# Shaping a nanobody against a DUF5333 domain-containing protein

An arginine projected from a helix of the target, a DUF5333 domain-containing protein from Rhodobacterales, and all three binding loops (CDRs) of the starting nanobody met it. Around it lay hydrophobic helical side chains, scattered charges and a short strand.

Target sequence: MTIRRTTRSLALSAFVAPVLMMSATHGAAASLSENKTINDGLFAIAAADEIRKTCPSIDARMLKALGFLNSLESHARQQGYSKREIDDFVDSKADKKRLEKRAADYLAAKGAVSARPETYCTVGRAEIAANSQIGALLKAK

Starting nanobody: QLQLVESGGGLVQAGGSMRLSCAASRNVIDYIMGWHRQAPGKQRELVAKISGGRTDYADSVKGRFTISRDNTKNTVYLQMNSLKVEDTAVYYCAAQLSLLEPEYWGQGTQVTVSS

The two are predicted to dock like this:
């Protein structure tokens, strides 16, 4: 006595079409220059590199920094960026300049003054003490 | 352009020692200097880096290899002790101004460790 309720599953829900009109908004795919995880990571490396170059009492953790760079590349591949897209981004002078400027602006906002290298040491020690993404790449001597 | 020339490679018995040198064409005090190696059929791998008095080593060479530099001679050294057959490779000197800059490379020097 069971009934089986048949549904009209077919209803032409073929209608997929309505969903497609949302596709019209997927214009430009996010470029690597707009990817927050990648750019924040490269920014942290750039800021750490500037601190190590300018402050004689702080070193970069060089192998840790290279491992972190490799993890950023792996993350980009997992998100679907091609090898060509990654290589083009890495070789981009405009993106390098933008990341270097972002690092310089950040350090200046934290009190680094290029004419006074010891100010970079103060900033670097604060990053280390905070265990920030930048500080994790540094070690005080 | 910065040029790097390695020397000091050759044949050595397992358990022996060898020192590699890397002469730079100009002052490299502000550079991150390093040694890499490439064994036959393998990808090139990092061995050691030196910058600002800080040294870092691959786990496979810690305690056996020492990187050092003489800035008055624009030269970087790799002292290799307790050599093993698996240390056989072409060893390359490398230099970069920052972690995000491309490296300059030397031509390589062959190290062969016989058993």
């Amino acid at each position: 006595m069971t009934i089986r309720r048949t549904t009209r599953s077919l209803a032409l829900s073929a209608f997929v079409a309505p969903v497609l009109m949302m596709s019209a908004t997927h214009g430009a795919a996010a470029s690597l220059s707009e990817n927050k995880t990648i750019n924040d990571g490269l920014f942290a490396i750039a800021a750490a590199d500037e601190i190590r170059k300018t402050c004689p009492s702080i070193d970069a953790r060089m192998l840790k920094a290279l491992g972190f760079l490799n993890s950023l590349e792996s993350h980009a591949r997992q998100q679907g960026y091609s090898k060509r897209e990654i290589d083009d981004f890495v070789d981009s002078k405009a993106d390098k300049k933008r990341l270097e400027k972002r690092a310089a602006d950040y350090l200046a906002a934290k009190g680094a003054v290029s004419a006074r290298p010891e100010t970079y040491c103060t900033v670097g020690r604060a990053e280390i003490a905070a265990n920030s993404q930048i500080g994790a790449l540094l070690k005080a001597k | 352009q910065l040029q790097l020339v390695e020397s000091g490679g050759g044949l050595v018995q397992a358990g022996g020692s060898m020192r590699l040198s890397c002469a730079a064409s100009r002052n490299v005090i502000d550079y991150i200097m390093g040694w890499h190696r490439q064994a036959p059929g393998k990808q090139r791998e990092l061995v050691a880096k030196i910058s600002g008095g800080r040294t870092d080593y691959a786990d496979s060479v810690k305690g056996r290899f020492t990187i050092s530099r003489d800035n008055t001679k624009n030269t970087v050294y790799l002292q290799m002790n307790s050599l093993k057959v698996e240390d056989t490779a072409v060893y390359y000197c490398a230099a970069q101004l920052s972690l995000l800059e491309p490296e300059y490379w030397g031509q390589g020097t062959q190290v062969t460790v016989s058993s």

Numbering ran sequentially along each chain, without an antibody scheme, making that arginine target R52. All structures and effects on binding were computed, not measured, and may be mistaken. Each mutant was built on the best design so far, the working design, and compared with it.

## CDR3 and the target's helices

The mutation E101D shortened a CDR3 glutamate that formed a salt bridge with target K96 but also lay near the like charge of target E100. Predicted affinity was higher, and the mutation was kept. The aspartate held the salt bridge and rested against K96, while a shift in pose brought binder L100 onto target L42. The shorter acid probably preserved the attraction with less repulsion from E100.

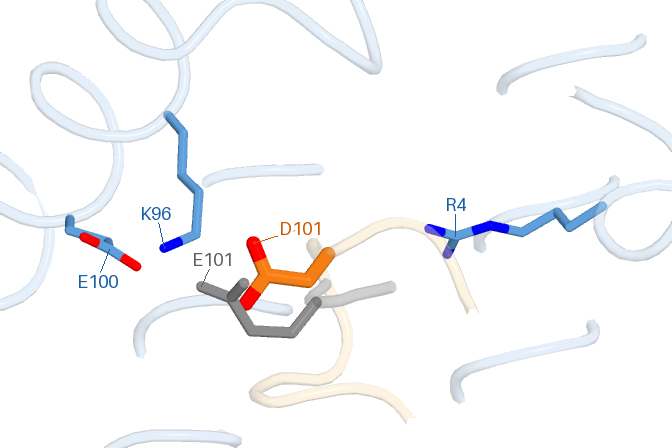
E101D near target R4, K96 and E100, with the old side chain gray, the new one orange and target residues blue. In every panel, a dashed line is a polar contact in that particular model; the text goes by what most predictions agree on, which may be fewer bonds.

L99Y put an aromatic ring in place of a CDR3 leucine that lay against target I45 and D49, its backbone hydrogen-bonded to target R4. The mutant had much lower predicted affinity. It could not be placed reliably on the target, so its contacts were unknown, but tyrosine may have been too bulky.

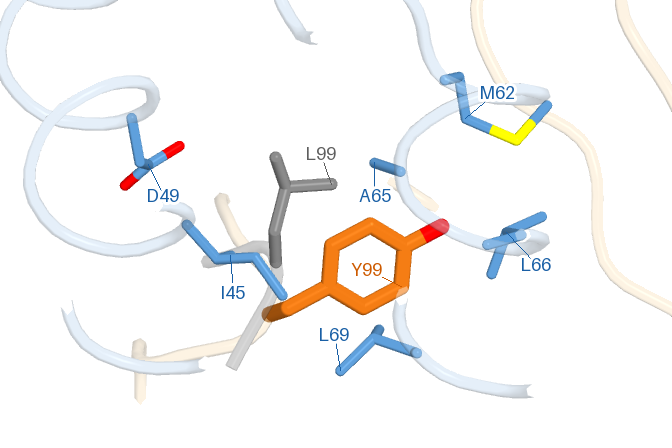
L99Y among target I45, D49, M62, A65, L66 and L69.

L99K gave the same position, beside target I45 and D49, a positive charge. Predicted affinity fell far below that of the working design, and no dependable pose emerged. Although D49 offered a possible partner, burying a charge among mostly hydrophobic neighbors was probably too costly.

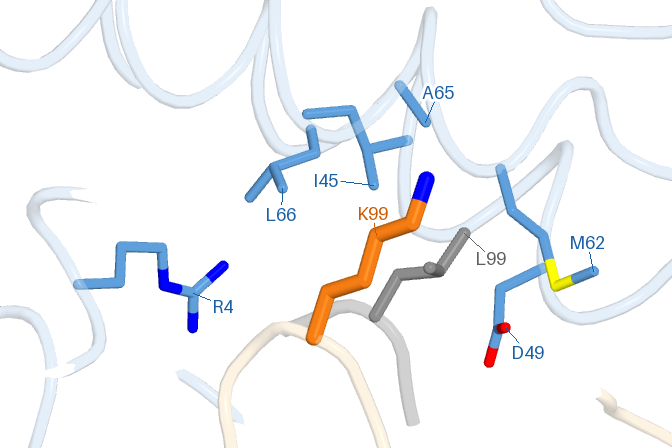
L99K laid onto the earlier pose, with target R4, I45, D49, M62, A65 and L66.

## CDR2 and its neighboring loops

In CDR2, D56N neutralized an aspartate that touched target M62 and L63 and hydrogen-bonded to their backbone. Predicted affinity was much lower, with no trustworthy model of the complex. Asparagine replaces an acceptor oxygen with a donor group, which may have suited those backbone bonds poorly in this pose.

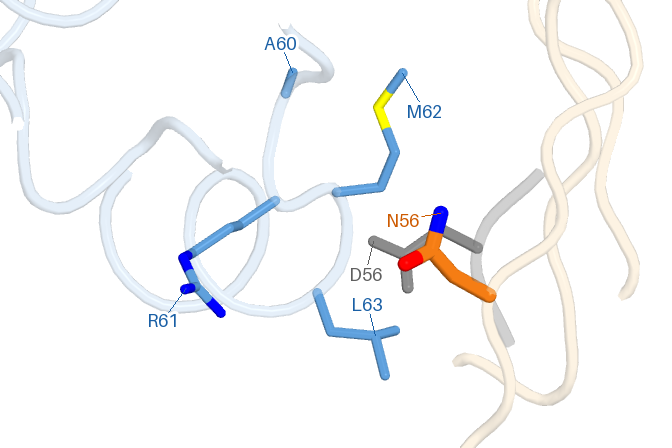
D56N beside target A60, R61, M62 and L63.

The next mutant combined D56N, at that same backbone contact, with L97K, at a CDR3 leucine that only grazed target R52. This pair also gave far lower predicted affinity, and its pose was uncertain. Since D56N alone had caused a large loss, the lysine's effect could not be read.

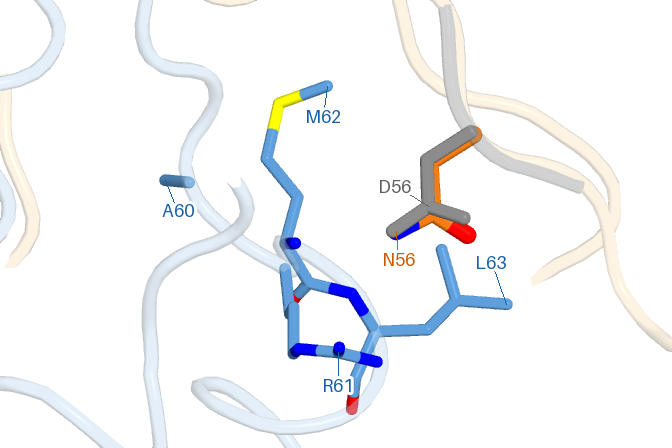
D56N in the double mutant, laid onto the earlier pose beside target A60, R61, M62 and L63.

I32W and R54H came together. In CDR1, I32 leaned on target R52; in CDR2, R54 formed a salt bridge with target D59, touched target P56 and hydrogen-bonded to its backbone. Predicted affinity dropped sharply, and the nanobody found no convincing placement. Tryptophan's bulk or the shorter reach and weaker charge of histidine could have been responsible.

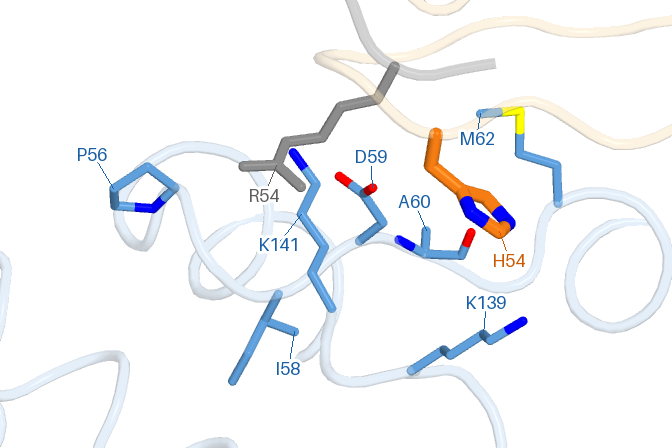
R54H with target residues including P56, I58, D59 and K141.

S51D and D56S moved an acid within CDR2. S51 had hydrogen-bonded to target R52, while D56 held the backbone of target M62 and L63. The pair raised predicted affinity, and both joined the working design.

D51 formed a salt bridge with R52, despite lying near target D59, which S56 just brushed. The pose shifted: binder I32 reached target M62, binder K49 bonded to the backbone of target A60, and the backbone of binder L99 bonded to target D49. The nanobody's framework residue L46 left target L63 and L66. The new charge pair and pose plausibly made D56 dispensable, though this mutant did not separate the two mutations.

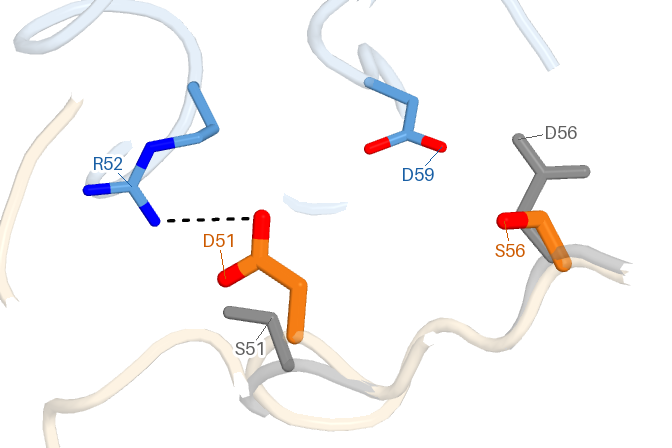
S51D and D56S near target R52 and D59, with the old binder laid onto the new pose.

## The tip of CDR3

L99I and L100V altered adjacent leucines. L99 now nestled among target D49, A60, M62 and A65, and L100 covered target I45 and A46. Predicted affinity was far lower, and no reliable pose was found. Both replacements are hydrophobic but branch closer to the backbone, suggesting that shape mattered at one or both positions.

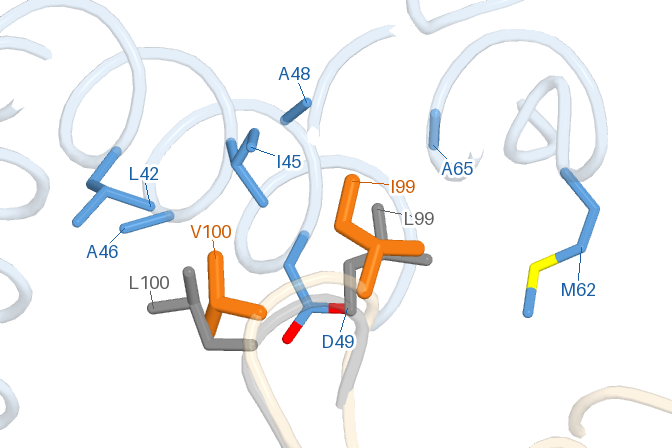
L99I and L100V with target L42, I45, A46, A48, D49, M62 and A65.

## The target's strand and the hydrophobic patch beside it

R54K exchanged one positive side chain for another. The arginine touched target P56 and K141, paired with target D59 and bonded to the backbone of target R52, close to that residue's positive charge. Predicted affinity rose, so the lysine was carried forward. It retained the P56 and D59 contacts and hydrogen-bonded to the backbone of target R52, C55 and I58. Its compact ammonium group probably fitted this cluster of carbonyl oxygens better than arginine's broad, flat end.

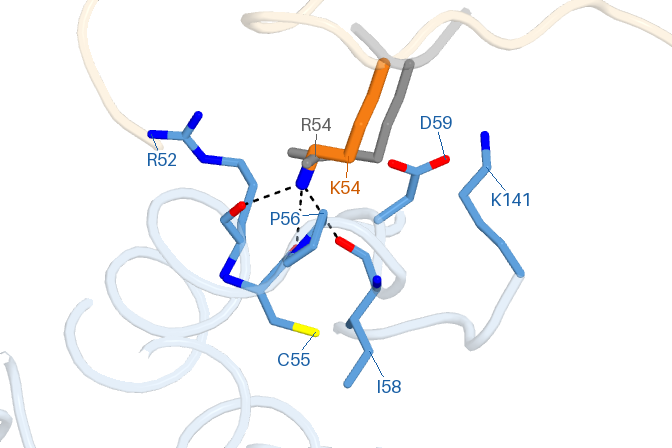
R54K among target R52, C55, P56, I58, D59 and K141.

E103L replaced a CDR3 glutamate that skimmed target L66. The result was higher predicted affinity, and L103 entered the working design. The leucine made only glancing contact with target M62, L63 and L66. Elsewhere, binder H36 met target L63, binder K49 lay against target D59, and binder S56 hydrogen-bonded to D59. Leucine's own contacts explained little, but removing a charge beside a hydrophobic patch may have helped.

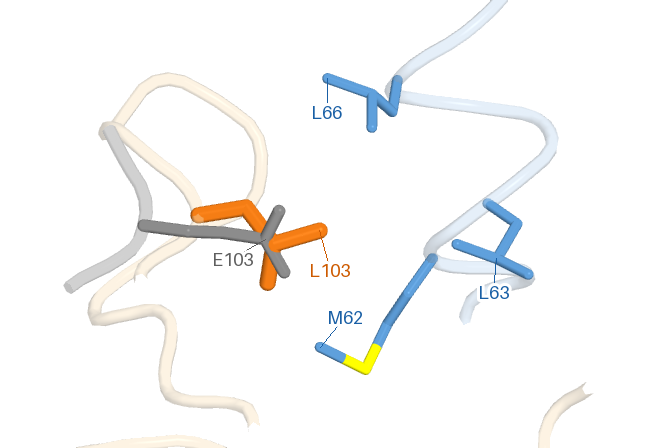
E103L beside target M62, L63 and L66.

K49L removed the CDR2 lysine that lay along target D59 and bonded to the backbone of target A60. Predicted affinity fell steeply. In a shifted pose, the leucine settled on target M62 and L66, and binder L46 returned to target L63 and L66, but binder D51 lost its close packing with target R52. The added hydrophobic contact apparently could not replace a polar hold on the strand.

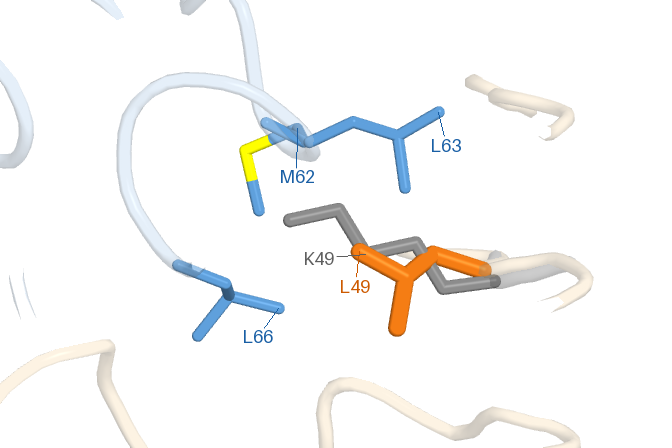
K49L near target M62, L63 and L66, with the old binder laid onto the new pose.

K54R was paired with L103F. K54 bonded to the backbone of target R52, C55 and I58, while L103 sat at the edge of the hydrophobic patch. Predicted affinity was about the same, and the working design stood. F103 pressed against target M62 and L66, whereas R54 lost the bonds to C55 and I58 and approached R52's charge. A gain at one position may have offset a loss at the other, but L103F was never tried alone.

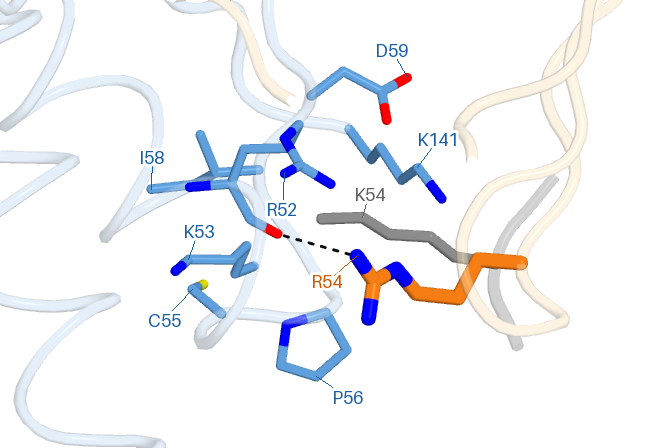
K54R with target R52, K53, C55, P56, I58, D59 and K141.

K54E reversed the charge of that backbone-binding lysine, which also rested on target P56. Much lower predicted affinity followed. The glutamate made only faint contact with target P56 and K141, and the backbone of binder T55 lost a hydrogen bond to K141. A carboxylate cannot donate hydrogen bonds to carbonyl oxygens, which likely accounted for the decline.

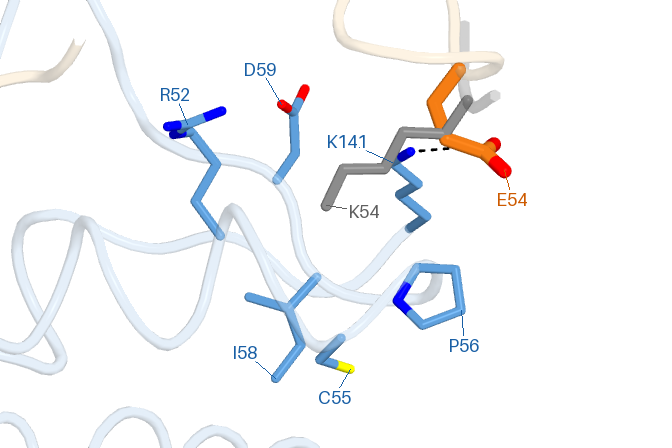
K54E with target R52, C55, P56, I58, D59 and K141.

## Around target R52

D51Q substituted a longer, neutral amide for the CDR2 aspartate paired with target R52. This left predicted affinity far lower. Glutamine still hydrogen-bonded to R52, but the salt bridge was gone, and binder L100 lost contact with target K96. Either lost charge or added length could have explained it.

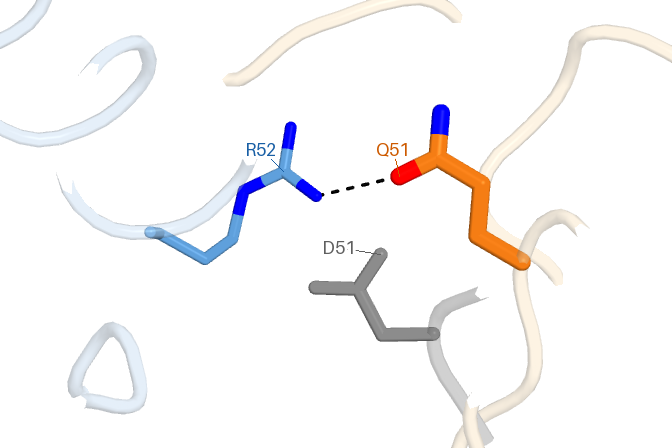
D51Q beside target R52.

I32D placed an acid in CDR1, where isoleucine lay against target R52 and M62. Predicted affinity was much lower than the working design's. D32 gained a salt bridge with R52 but gave up the M62 contact, and binder K49 lost its hold on target D59 and A60. With D51 already paired to R52, another acid probably added too little to repay those losses.

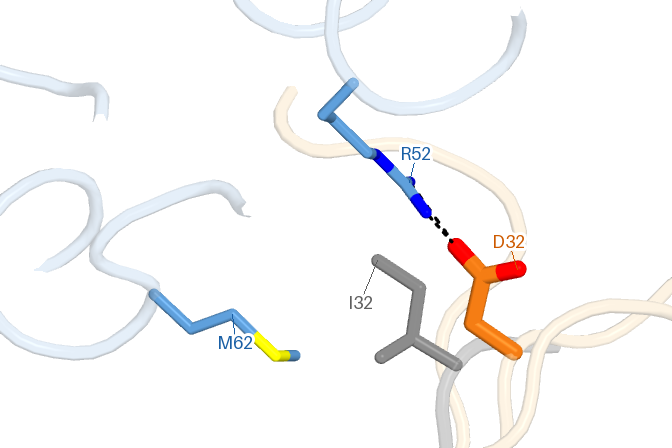
I32D beside target R52 and M62.

D51N changed the aspartate paired with target R52 into an amide of nearly the same size. Predicted affinity again fell a long way. Like glutamine, asparagine made a hydrogen bond in place of the salt bridge, and binder L100 parted from target K96. Together, the two amides pointed to charge, more than length, as the need at position 51.

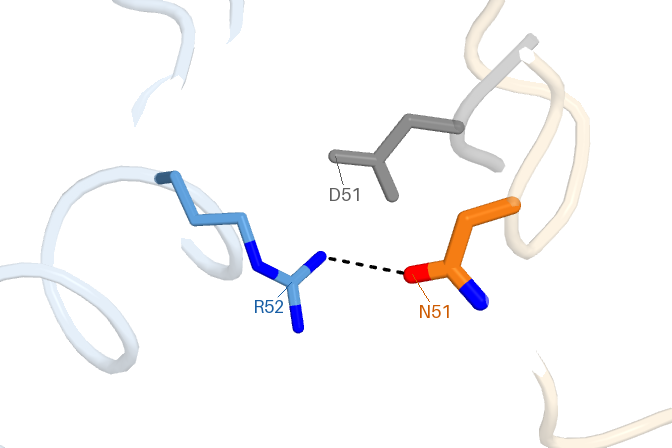
D51N beside target R52.

S98N enlarged a CDR3 serine in light contact with target D49, R52 and K96. Predicted affinity was essentially unchanged, and serine stayed. The asparagine lay against D49 and hydrogen-bonded to R52, while binder L99 gained contact with target I45 and binder L100 lost it with K96. The new hydrogen bond may merely have replaced one with water.

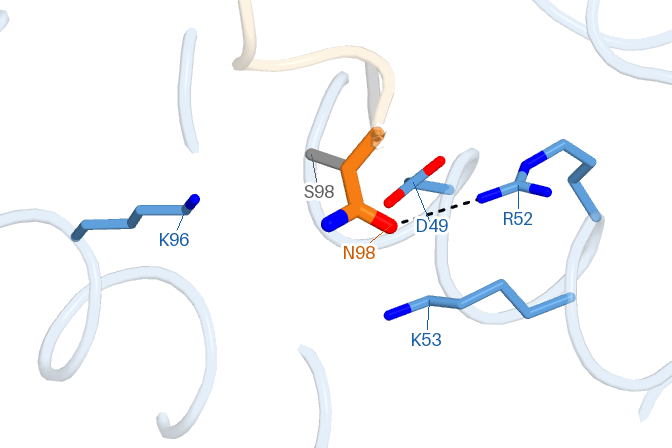
S98N with target D49, R52, K53 and K96.

## The whole interface

The best design carried S51D, R54K, D56S, E101D and E103L. Its predicted affinity was far higher than the starting nanobody's, and its interface was modelled with confidence.

Final nanobody: QLQLVESGGGLVQAGGSMRLSCAASRNVIDYIMGWHRQAPGKQRELVAKIDGGKTSYADSVKGRFTISRDNTKNTVYLQMNSLKVEDTAVYYCAAQLSLLDPLYWGQGTQVTVSS

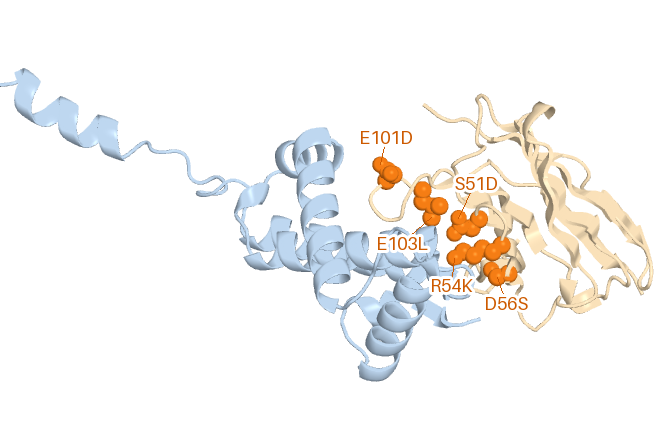
The final complex, with the target pale blue, the binder pale orange and side chains that differ from the start as orange spheres.

The predictions favored a binder with precisely placed charges: aspartate at 51 for target R52, aspartate at 101 for target K96, lysine at 54 for the backbone of target R52, C55 and I58, and lysine at 49 for the strand at target D59 and A60. Serine at 56, introduced alongside D51, added a hydrogen bond to D59.

They also favored hydrophobic side chains of fitting shape: isoleucine at 32 against target R52 and M62, leucines at 99 and 100 on the target's helices, and a nonpolar residue at 103 near target M62 and L66. The binder's framework residues H36 and W105 covered target L63.

The predictions weighed against neutralizing position 51, an acid at 32 or 54, leucine at 49, tyrosine or lysine at 99, and β-branched residues at 99 and 100 together. Asparagine at 56 was disfavored in the earlier pose. In these models, a new salt bridge or hydrophobic contact did not pay when it displaced the nanobody's hold on the target's strand.